The target is a DUF6538 domain-containing protein from Desulfovibrionaceae, possibly just one domain of it: MPRIARSPNHLYLKGTTYYFRHVVPSALRHSLGRSEIRMSLRTGYLAEARPKARILASCVKQVLTCQFTRSSV

The starting design is a 90-residue minibinder: SKKEKIVELAEKVLKRILKALGGEPDEDDIESVDTLVAIIGLIAKKDVKEAAKLLKFILDAFKQVYDDEEVEKIVDEGKEEIDEIIEEDD

Predicted complex (target, then binder):
């Protein structure tokens, strides 16, 4: 049990299916109305889900960093 | 405008990918696509070429994650449409 890896905060089990999750930075939550991005990975196997979650996390971080590092006018 | 076309394409392509994955997309999947489209729209207001690059990055990530022949087709077609929008001379 597993408060294990700090990096897998991007993964959770919902029923029998793993989901990717990523927090939305607080600066964007008000305008977007959401606190997390969550998507089904369509697998019940952790060994399949882990690399998929890392791919999506890298993608989402890049998208958020682009918006986040641009100061709004 | 190019920014409106990029945002419309983002919504279209990402929702087609969810539909192609079979079954019914659940509410979390749909809401997350809407969130990604909204972020792409915020970026496109300032730099439509950067929004296009990030949309391609999202599409490539989905292609890798959902290793599915129909998803691959949707991604490849979407990337061509992104290029056409960005390269329009209108």
């Amino acid at each position: 049990m597993p408060r294990i890896a700090r990096s897998p905060n991007h993964l959770y089990l919902k029923g029998t299916t793993y989901y990717f999750r990523h927090v939305v930075p607080s600066a964007l939550r008000h305008s977007l109305g959401r606190s997390e991005i969550r998507m089904s990975l369509r697998t019940g196997y952790l060994a399949e889900a882990r690399p998929k979650a890392r791919i999506l996390a890298s993608c989402v971080k890049q998208v958020l960093t682009c918006q986040f590092t641009r100061s709004s006018v | 405008s190019k920014k409106e076309k990029i945002v419309e394409l983002a919504e279209k392509v990402l929702k087609r990918i969810l539909k192609a994955l079979g079954g019914e997309p659940d509410e979390d999947d749909i809401e997350s696509v809407d969130t990604l489209v909204a972020i792409i729209g915020l970026i496109a207001k300032k730099d439509v070429k950067e929004a296009a690059k990030l949309l391609k990055f999202i599409l490539d990530a989905f292609k890798q994650v959902y290793d599915d022949e129909e998803v691959e087709k949707i991604v490849d077609e979407g990337k061509e449409e992104i290029d056409e929008i960005i390269e329009e001379d209108d």

The target's site has a largely hydrophobic helical face, including Leu32, Ile55, Leu56, Cys59, Val63 and Cys66. Beside it are strands carrying Lys14, Tyr19 and Ile37 through Ser40, and loops with Arg34 and Arg42. The binder's second helix spans both regions, while its third lies along the helical face. All structures and changes in binding here are computed, not measured. Each trial is compared with the template, the best design so far.

What happens with the binder's Asp29 to Glu and Tyr66 to Asn?

Result: The modelled interaction holds steady. Glu29, in the second helix, keeps aspartate's hydrogen bond to the target's Ser40 backbone and adds a salt bridge to its Arg42. Asn66, in the loop after the third helix, loses tyrosine's bond to that same backbone and only grazes Arg42. Gain and loss may cancel.

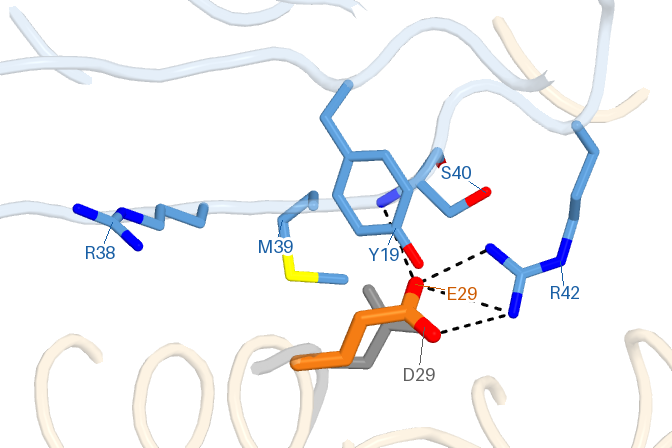
Asp29 to Glu near the target's Ser40 and Arg42, with the old side chain gray, the new one orange and target residues blue. The close-ups each come from a single predicted structure, whose polar contacts are dashed; the text counts only contacts that most of the models share.

What about Val65 to Glu with Tyr66 to Gln?

Result: This is expected to hurt greatly. Val65, ending the third helix, packs against the target's Lys52, Ile55 and Leu56 and makes a backbone hydrogen bond to Lys52. Glutamate loses that bond and the Leu56 contact, while Gln66 gives up the bond to the target's Ser40. Since Asn66 is tolerated alongside Glu29, a charge on this hydrophobic patch is the likelier culprit, though neither change is isolated.

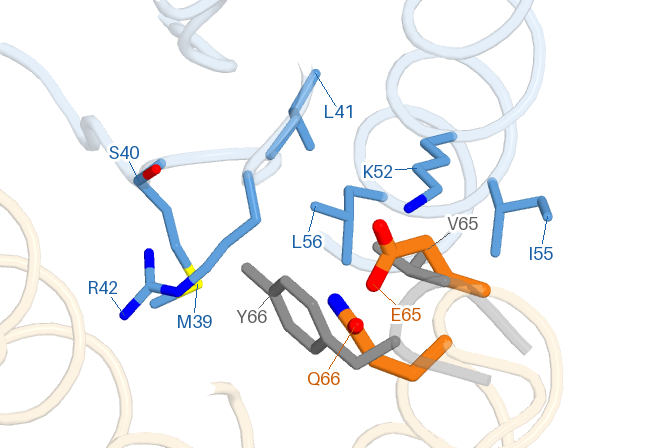
Val65 to Glu and Tyr66 to Gln, with the target's Ser40, Lys52, Ile55 and Leu56.

What do Ile39 to Ala and Phe62 to Ala do?

Result: Predicted binding barely moves. In the second helix, Ala39 keeps the target's Leu32, loses its Val63 and gains a backbone hydrogen bond to its Gln67. In the third, Ala62 loses phenylalanine's packing on the target's Met39 and Leu56. The contacts do not explain why this costs so little.

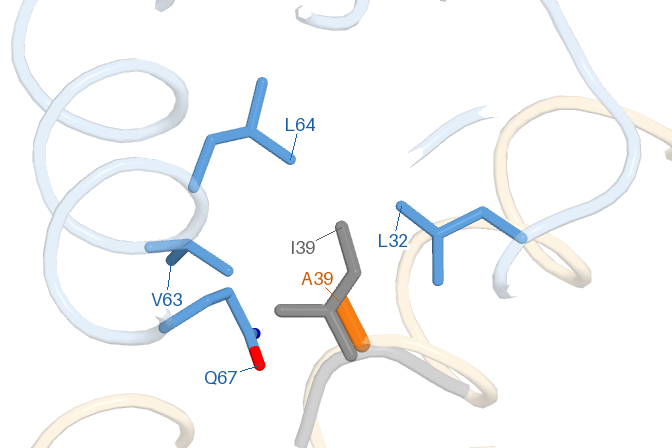
Ile39 to Ala, with the target's Leu32, Val63 and Gln67.

How do Asp47 to Trp and Ile58 to Met fare?

Result: Little difference is predicted. Loop residue Asp47 only brushes the target's Arg70, whereas tryptophan packs against it. Met58, in the third helix, keeps isoleucine's contact with the target's Cys59 but not its Val63, perhaps offsetting the gain.

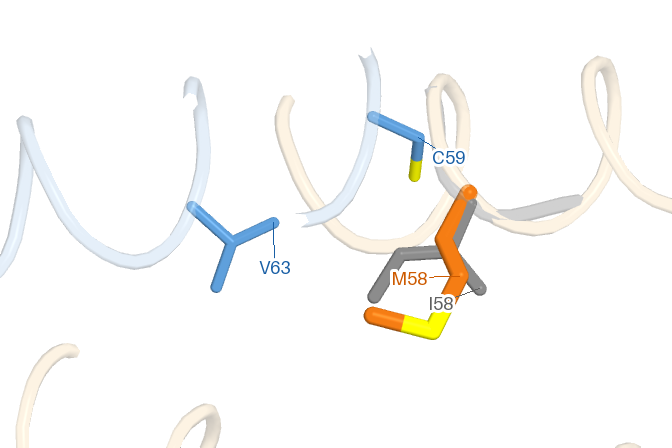
Ile58 to Met, with the target's Cys59 and Val63.

What follows from Leu21 to Ile and Thr35 to Ala?

Result: The modelled interaction is about as strong as before. Ile21, in the first helix, rests on the target's Arg42 just as leucine does. Ala35, in the second, loses threonine's packing on the target's Ile37, while the binder's Asp28 gains a salt bridge to the target's Arg34.

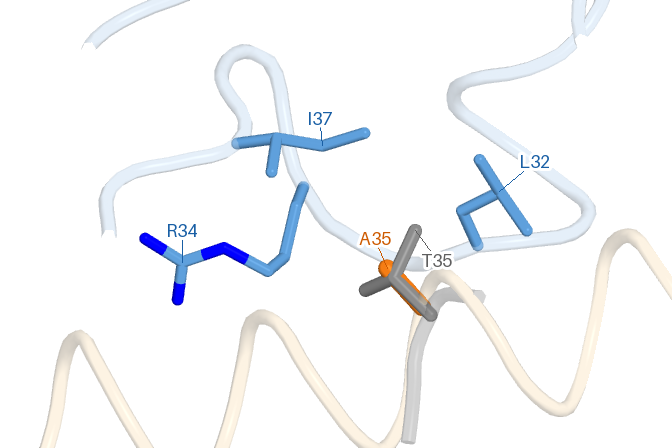
Thr35 to Ala, with the target's Leu32, Arg34 and Ile37.

What about Glu31 to Tyr with Phe57 to Ile?

Result: These are expected neither to help nor to hurt. Tyr31, in the second helix, still packs on the target's Arg34 but lacks glutamate's salt bridge. Ile57, in the third, covers the target's Cys59 and Gln62 as phenylalanine does, suggesting that no ring is needed.

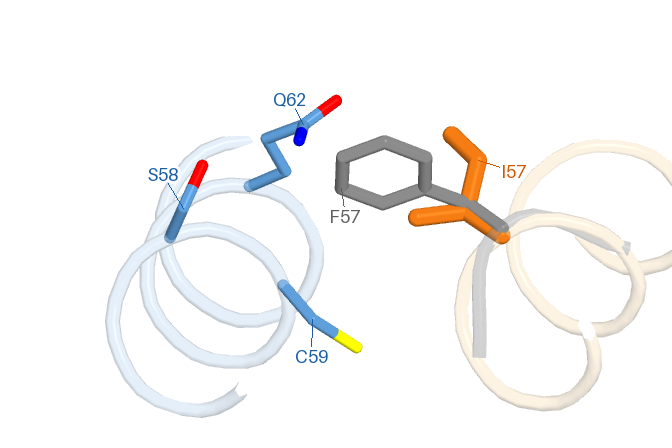
Phe57 to Ile, with the target's Cys59 and Gln62.

How does the binder take Asp29 to Val and Ile43 to Val?

Result: Predicted binding stays level. Val29 trades the hydrogen bond to the target's Ser40 for packing on its Tyr19 and Met39, so that bond seems replaceable. Late in the second helix, Ile43 packs on the target's Cys66 and Gln67, while the shorter valine scarcely reaches Gln67.

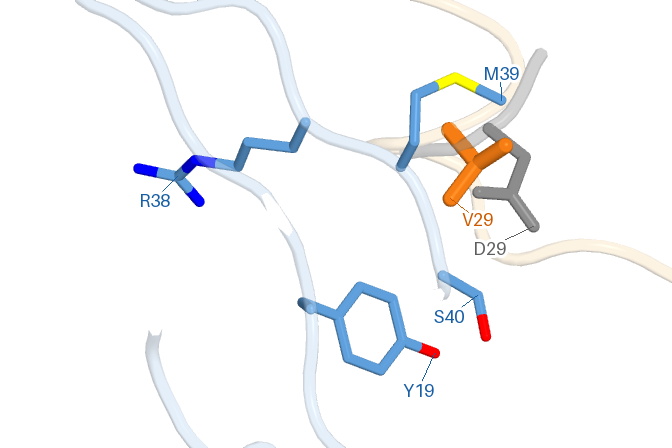
Asp29 to Val, with the target's Tyr19, Met39 and Ser40.

What comes of Asp29 to Asn and Ile58 to Leu?

Result: The model shows no real shift. Neutral asparagine keeps the hydrogen bond to the target's Ser40 backbone, which requires no charge. Leu58, like methionine earlier, holds the target's Cys59 and releases its Val63.

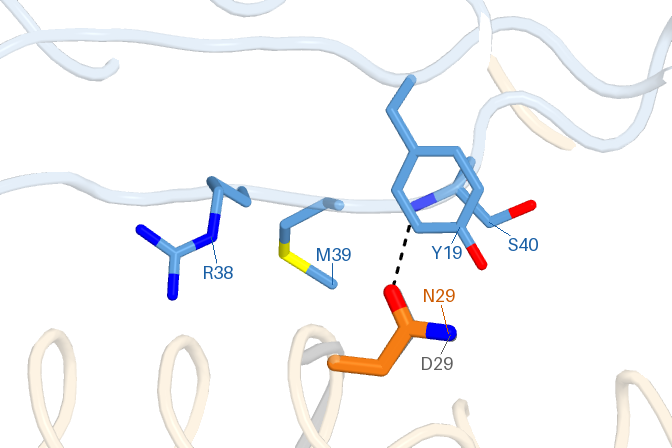
Asp29 to Asn, with the target's Met39 and Ser40.

What about Ile43 to Leu with Glu50 to Tyr?

Result: The modelled interaction is essentially unchanged. Leu43 meets the target's Cys66 and Gln67 more lightly than isoleucine. Tyr50, early in the third helix, simply takes over glutamate's contact with the target's Cys66.

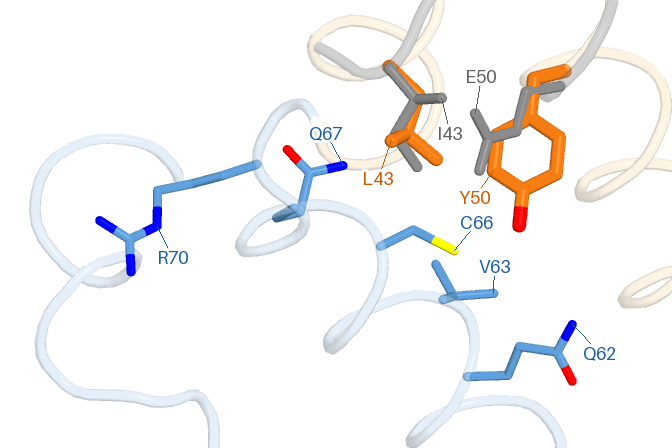
Ile43 to Leu and Glu50 to Tyr, with the target's Cys66 and Gln67.

What happens with Ile39 to Trp and Ala61 to Met?

Result: The modelled interaction gets much weaker. Trp39 keeps the target's Leu32 and Val63 and also reaches its Ile37, Val60 and Leu64. Met61, in the third helix, meets the target's Ile55 instead of Cys59. Meanwhile the binder's Glu50 and Leu54 lose the target's Cys66, and its Ile58 loses the target's Val63. Either bulky newcomer may be wedging the helices apart.

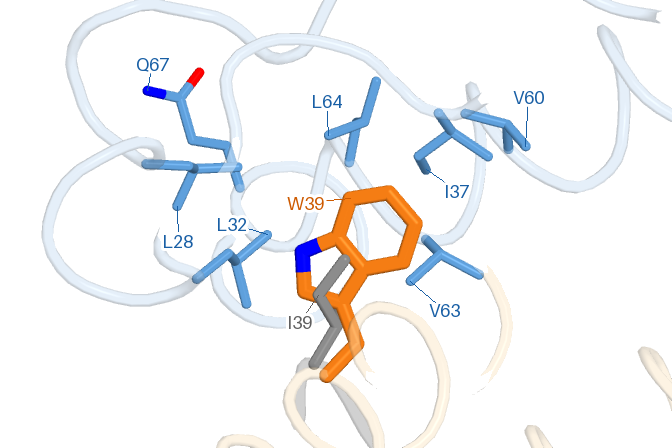
Ile39 to Trp, with the target's Leu32, Ile37, Val60, Val63 and Leu64.

How do Ser32 to Gly and Phe57 to Leu fare?

Result: The pair is expected to help, and becomes the template. Ser32, in the second helix, hydrogen-bonds to the target's Arg38 backbone and packs on its Met39; glycine only skims them. Leu57 keeps the target's Gln62 but not Cys59. Elsewhere, the binder's Asp28 gains a hydrogen bond to the target's Tyr12 and packing on its Tyr19. Glycine may let the helix settle against the strands, though the credit cannot be divided.

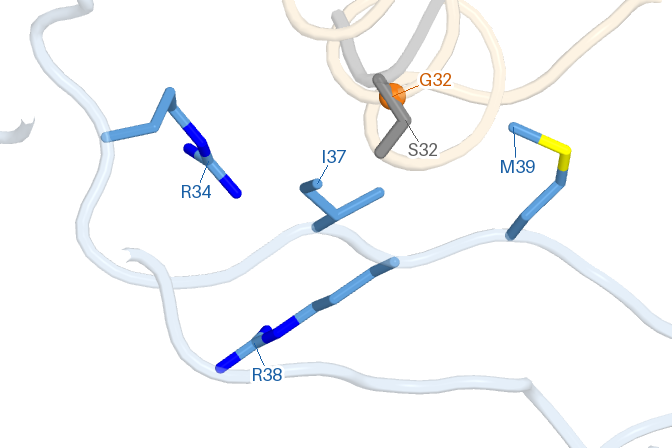
Ser32 to Gly, with the target's Ile37, Arg38 and Met39.

What do Asp29 to Glu and Leu54 to Lys do?

Result: Predicted binding is much the same. In this template Asp29 already forms a salt bridge with the target's Arg42; glutamate keeps it but loses the hydrogen bond to its Ser40. Leu54, in the third helix, packs on the target's Val63 and Cys66. Lysine keeps Val63, drops Cys66 and bonds to the target's Gln62 backbone, apparently an even trade.

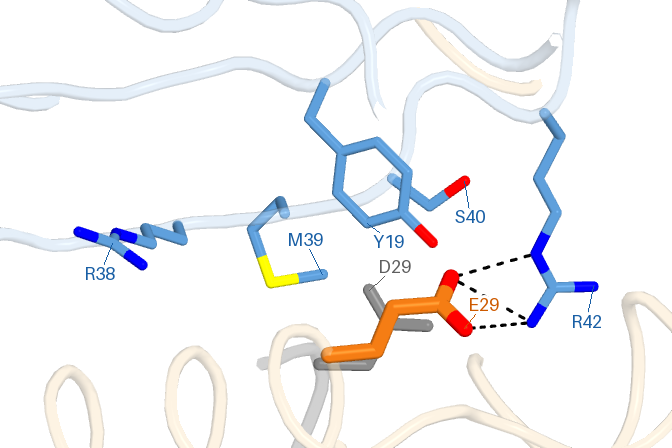
Asp29 to Glu, with the target's Ser40 and Arg42.

What about Asp29 to Met with Tyr66 to Glu?

Result: The modelled interaction gets weaker. Met29 packs on the target's Met39 and Ser40 but loses the salt bridge to its Arg42, which Glu66 picks up. Tyrosine's packing on the target's Leu41 goes, and neither position now hydrogen-bonds to the Ser40 backbone. Earlier trials tolerate losing one of these bonds, so losing both may be the problem.

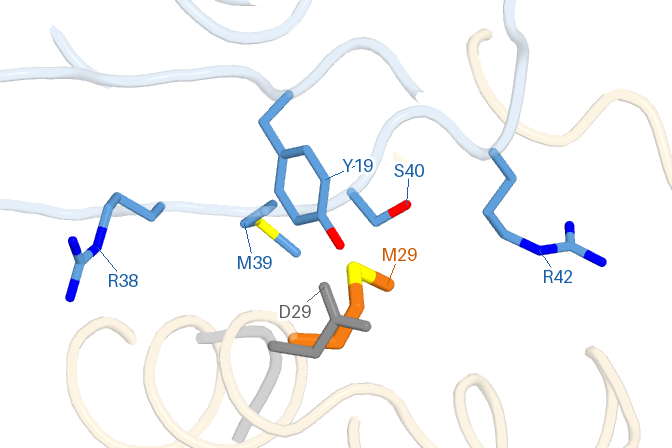
Asp29 to Met, with the target's Met39, Ser40 and Arg42.

What follows from Ile39 to Ala and Leu54 to Met?

Result: The modelled interaction gets stronger, and both changes enter the template. Ala39 only grazes the target's Leu32 and Val63, where isoleucine packs. Flexible Met54 retains the target's Val63 and Cys66 and adds its Gln62, while the binder's Thr35 gains the target's Leu32. Less bulk at 39 may ease the fit, but alanine is never tried alone.

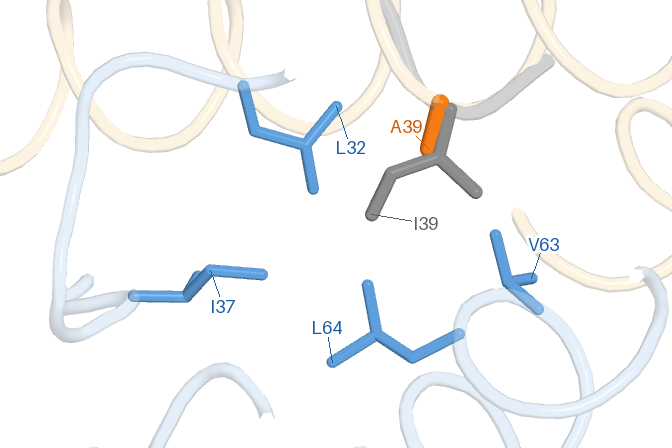
Ile39 to Ala, with the target's Leu32, Val63 and Leu64.

How does the binder take Leu36 to Arg and Glu50 to Leu?

Result: No real change is predicted. Leu36, in the second helix, lightly touches the target's Ile37, Met39 and Val60. Arginine extends toward its Phe20 and Leu56 but grips nothing firmly. Leu50 meets the target's Cys66 as glutamate does.

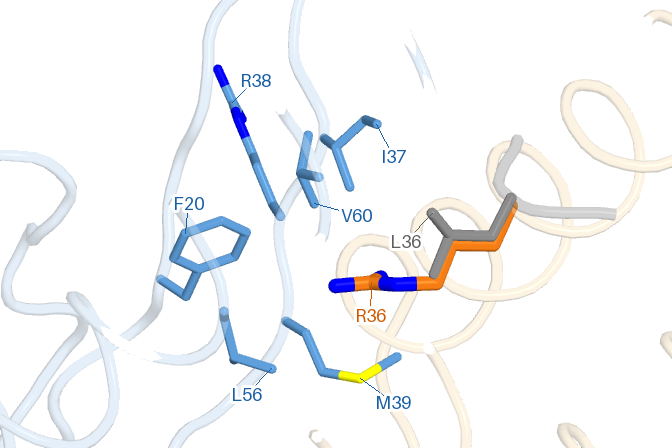
Leu36 to Arg, with the target's Phe20, Ile37, Met39, Leu56 and Val60.

What comes of Asp29 to Ser and Ile43 to Leu?

Result: These are expected to help, and are carried forward. Ser29 gives up the salt bridge to the target's Arg42, keeps the bond to its Ser40 backbone and packs on its Met39. Leu43 holds the target's Cys66 but releases Gln67, whose backbone now hydrogen-bonds to the binder's Lys46. Leu43 brings no gain earlier, hinting that the small, polar serine matters, but its partner and template differ there.

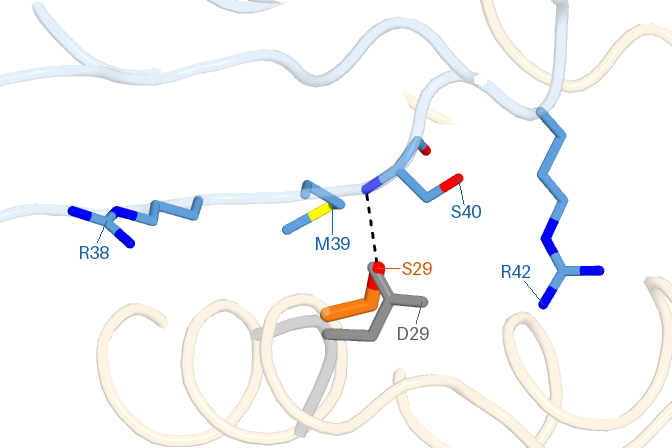
Asp29 to Ser, with the target's Met39, Ser40 and Arg42.

The best design carries Ser29, Gly32, Ala39, Leu43, Met54 and Leu57. It has a confidently modelled interface and is predicted to bind far better than the start: SKKEKIVELAEKVLKRILKALGGEPDEDSIEGVDTLVAAIGLLAKKDVKEAAKMLKLILDAFKQVYDDEEVEKIVDEGKEEIDEIIEEDD

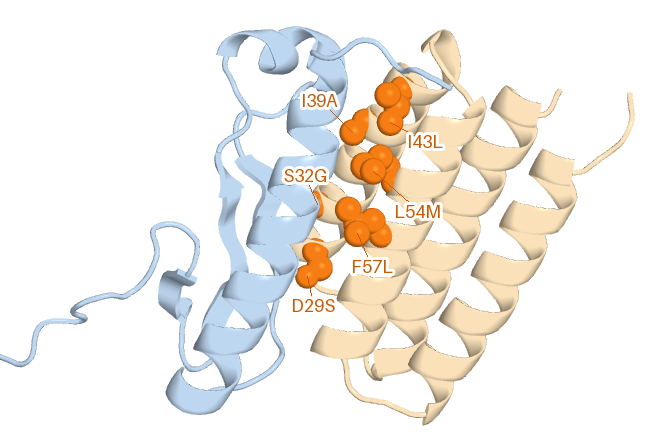
The final complex, with the target pale blue, the binder pale orange and side chains that differ from the start as orange spheres.

So what does this target want from a binder?

The predictions favor small side chains at binder positions 29, 32 and 39, with medium-sized hydrophobic ones at 43, 54, 57 and 58 against the target's helix from Cys59 to Cys66. They favor keeping the binder's Val65 on the target's Ile55 and Leu56, and a hydrogen bond to its Ser40 backbone from binder position 29 or 66. The binder's Asp28 and Glu31 complement the target's Lys14 and Arg34, though the latter pairing seems optional. Because changes come in pairs, the warnings apply to combinations: avoid added bulk at 39 and 61, a charge at 65 with the loss of Tyr66, and giving up both bonds to the target's Ser40.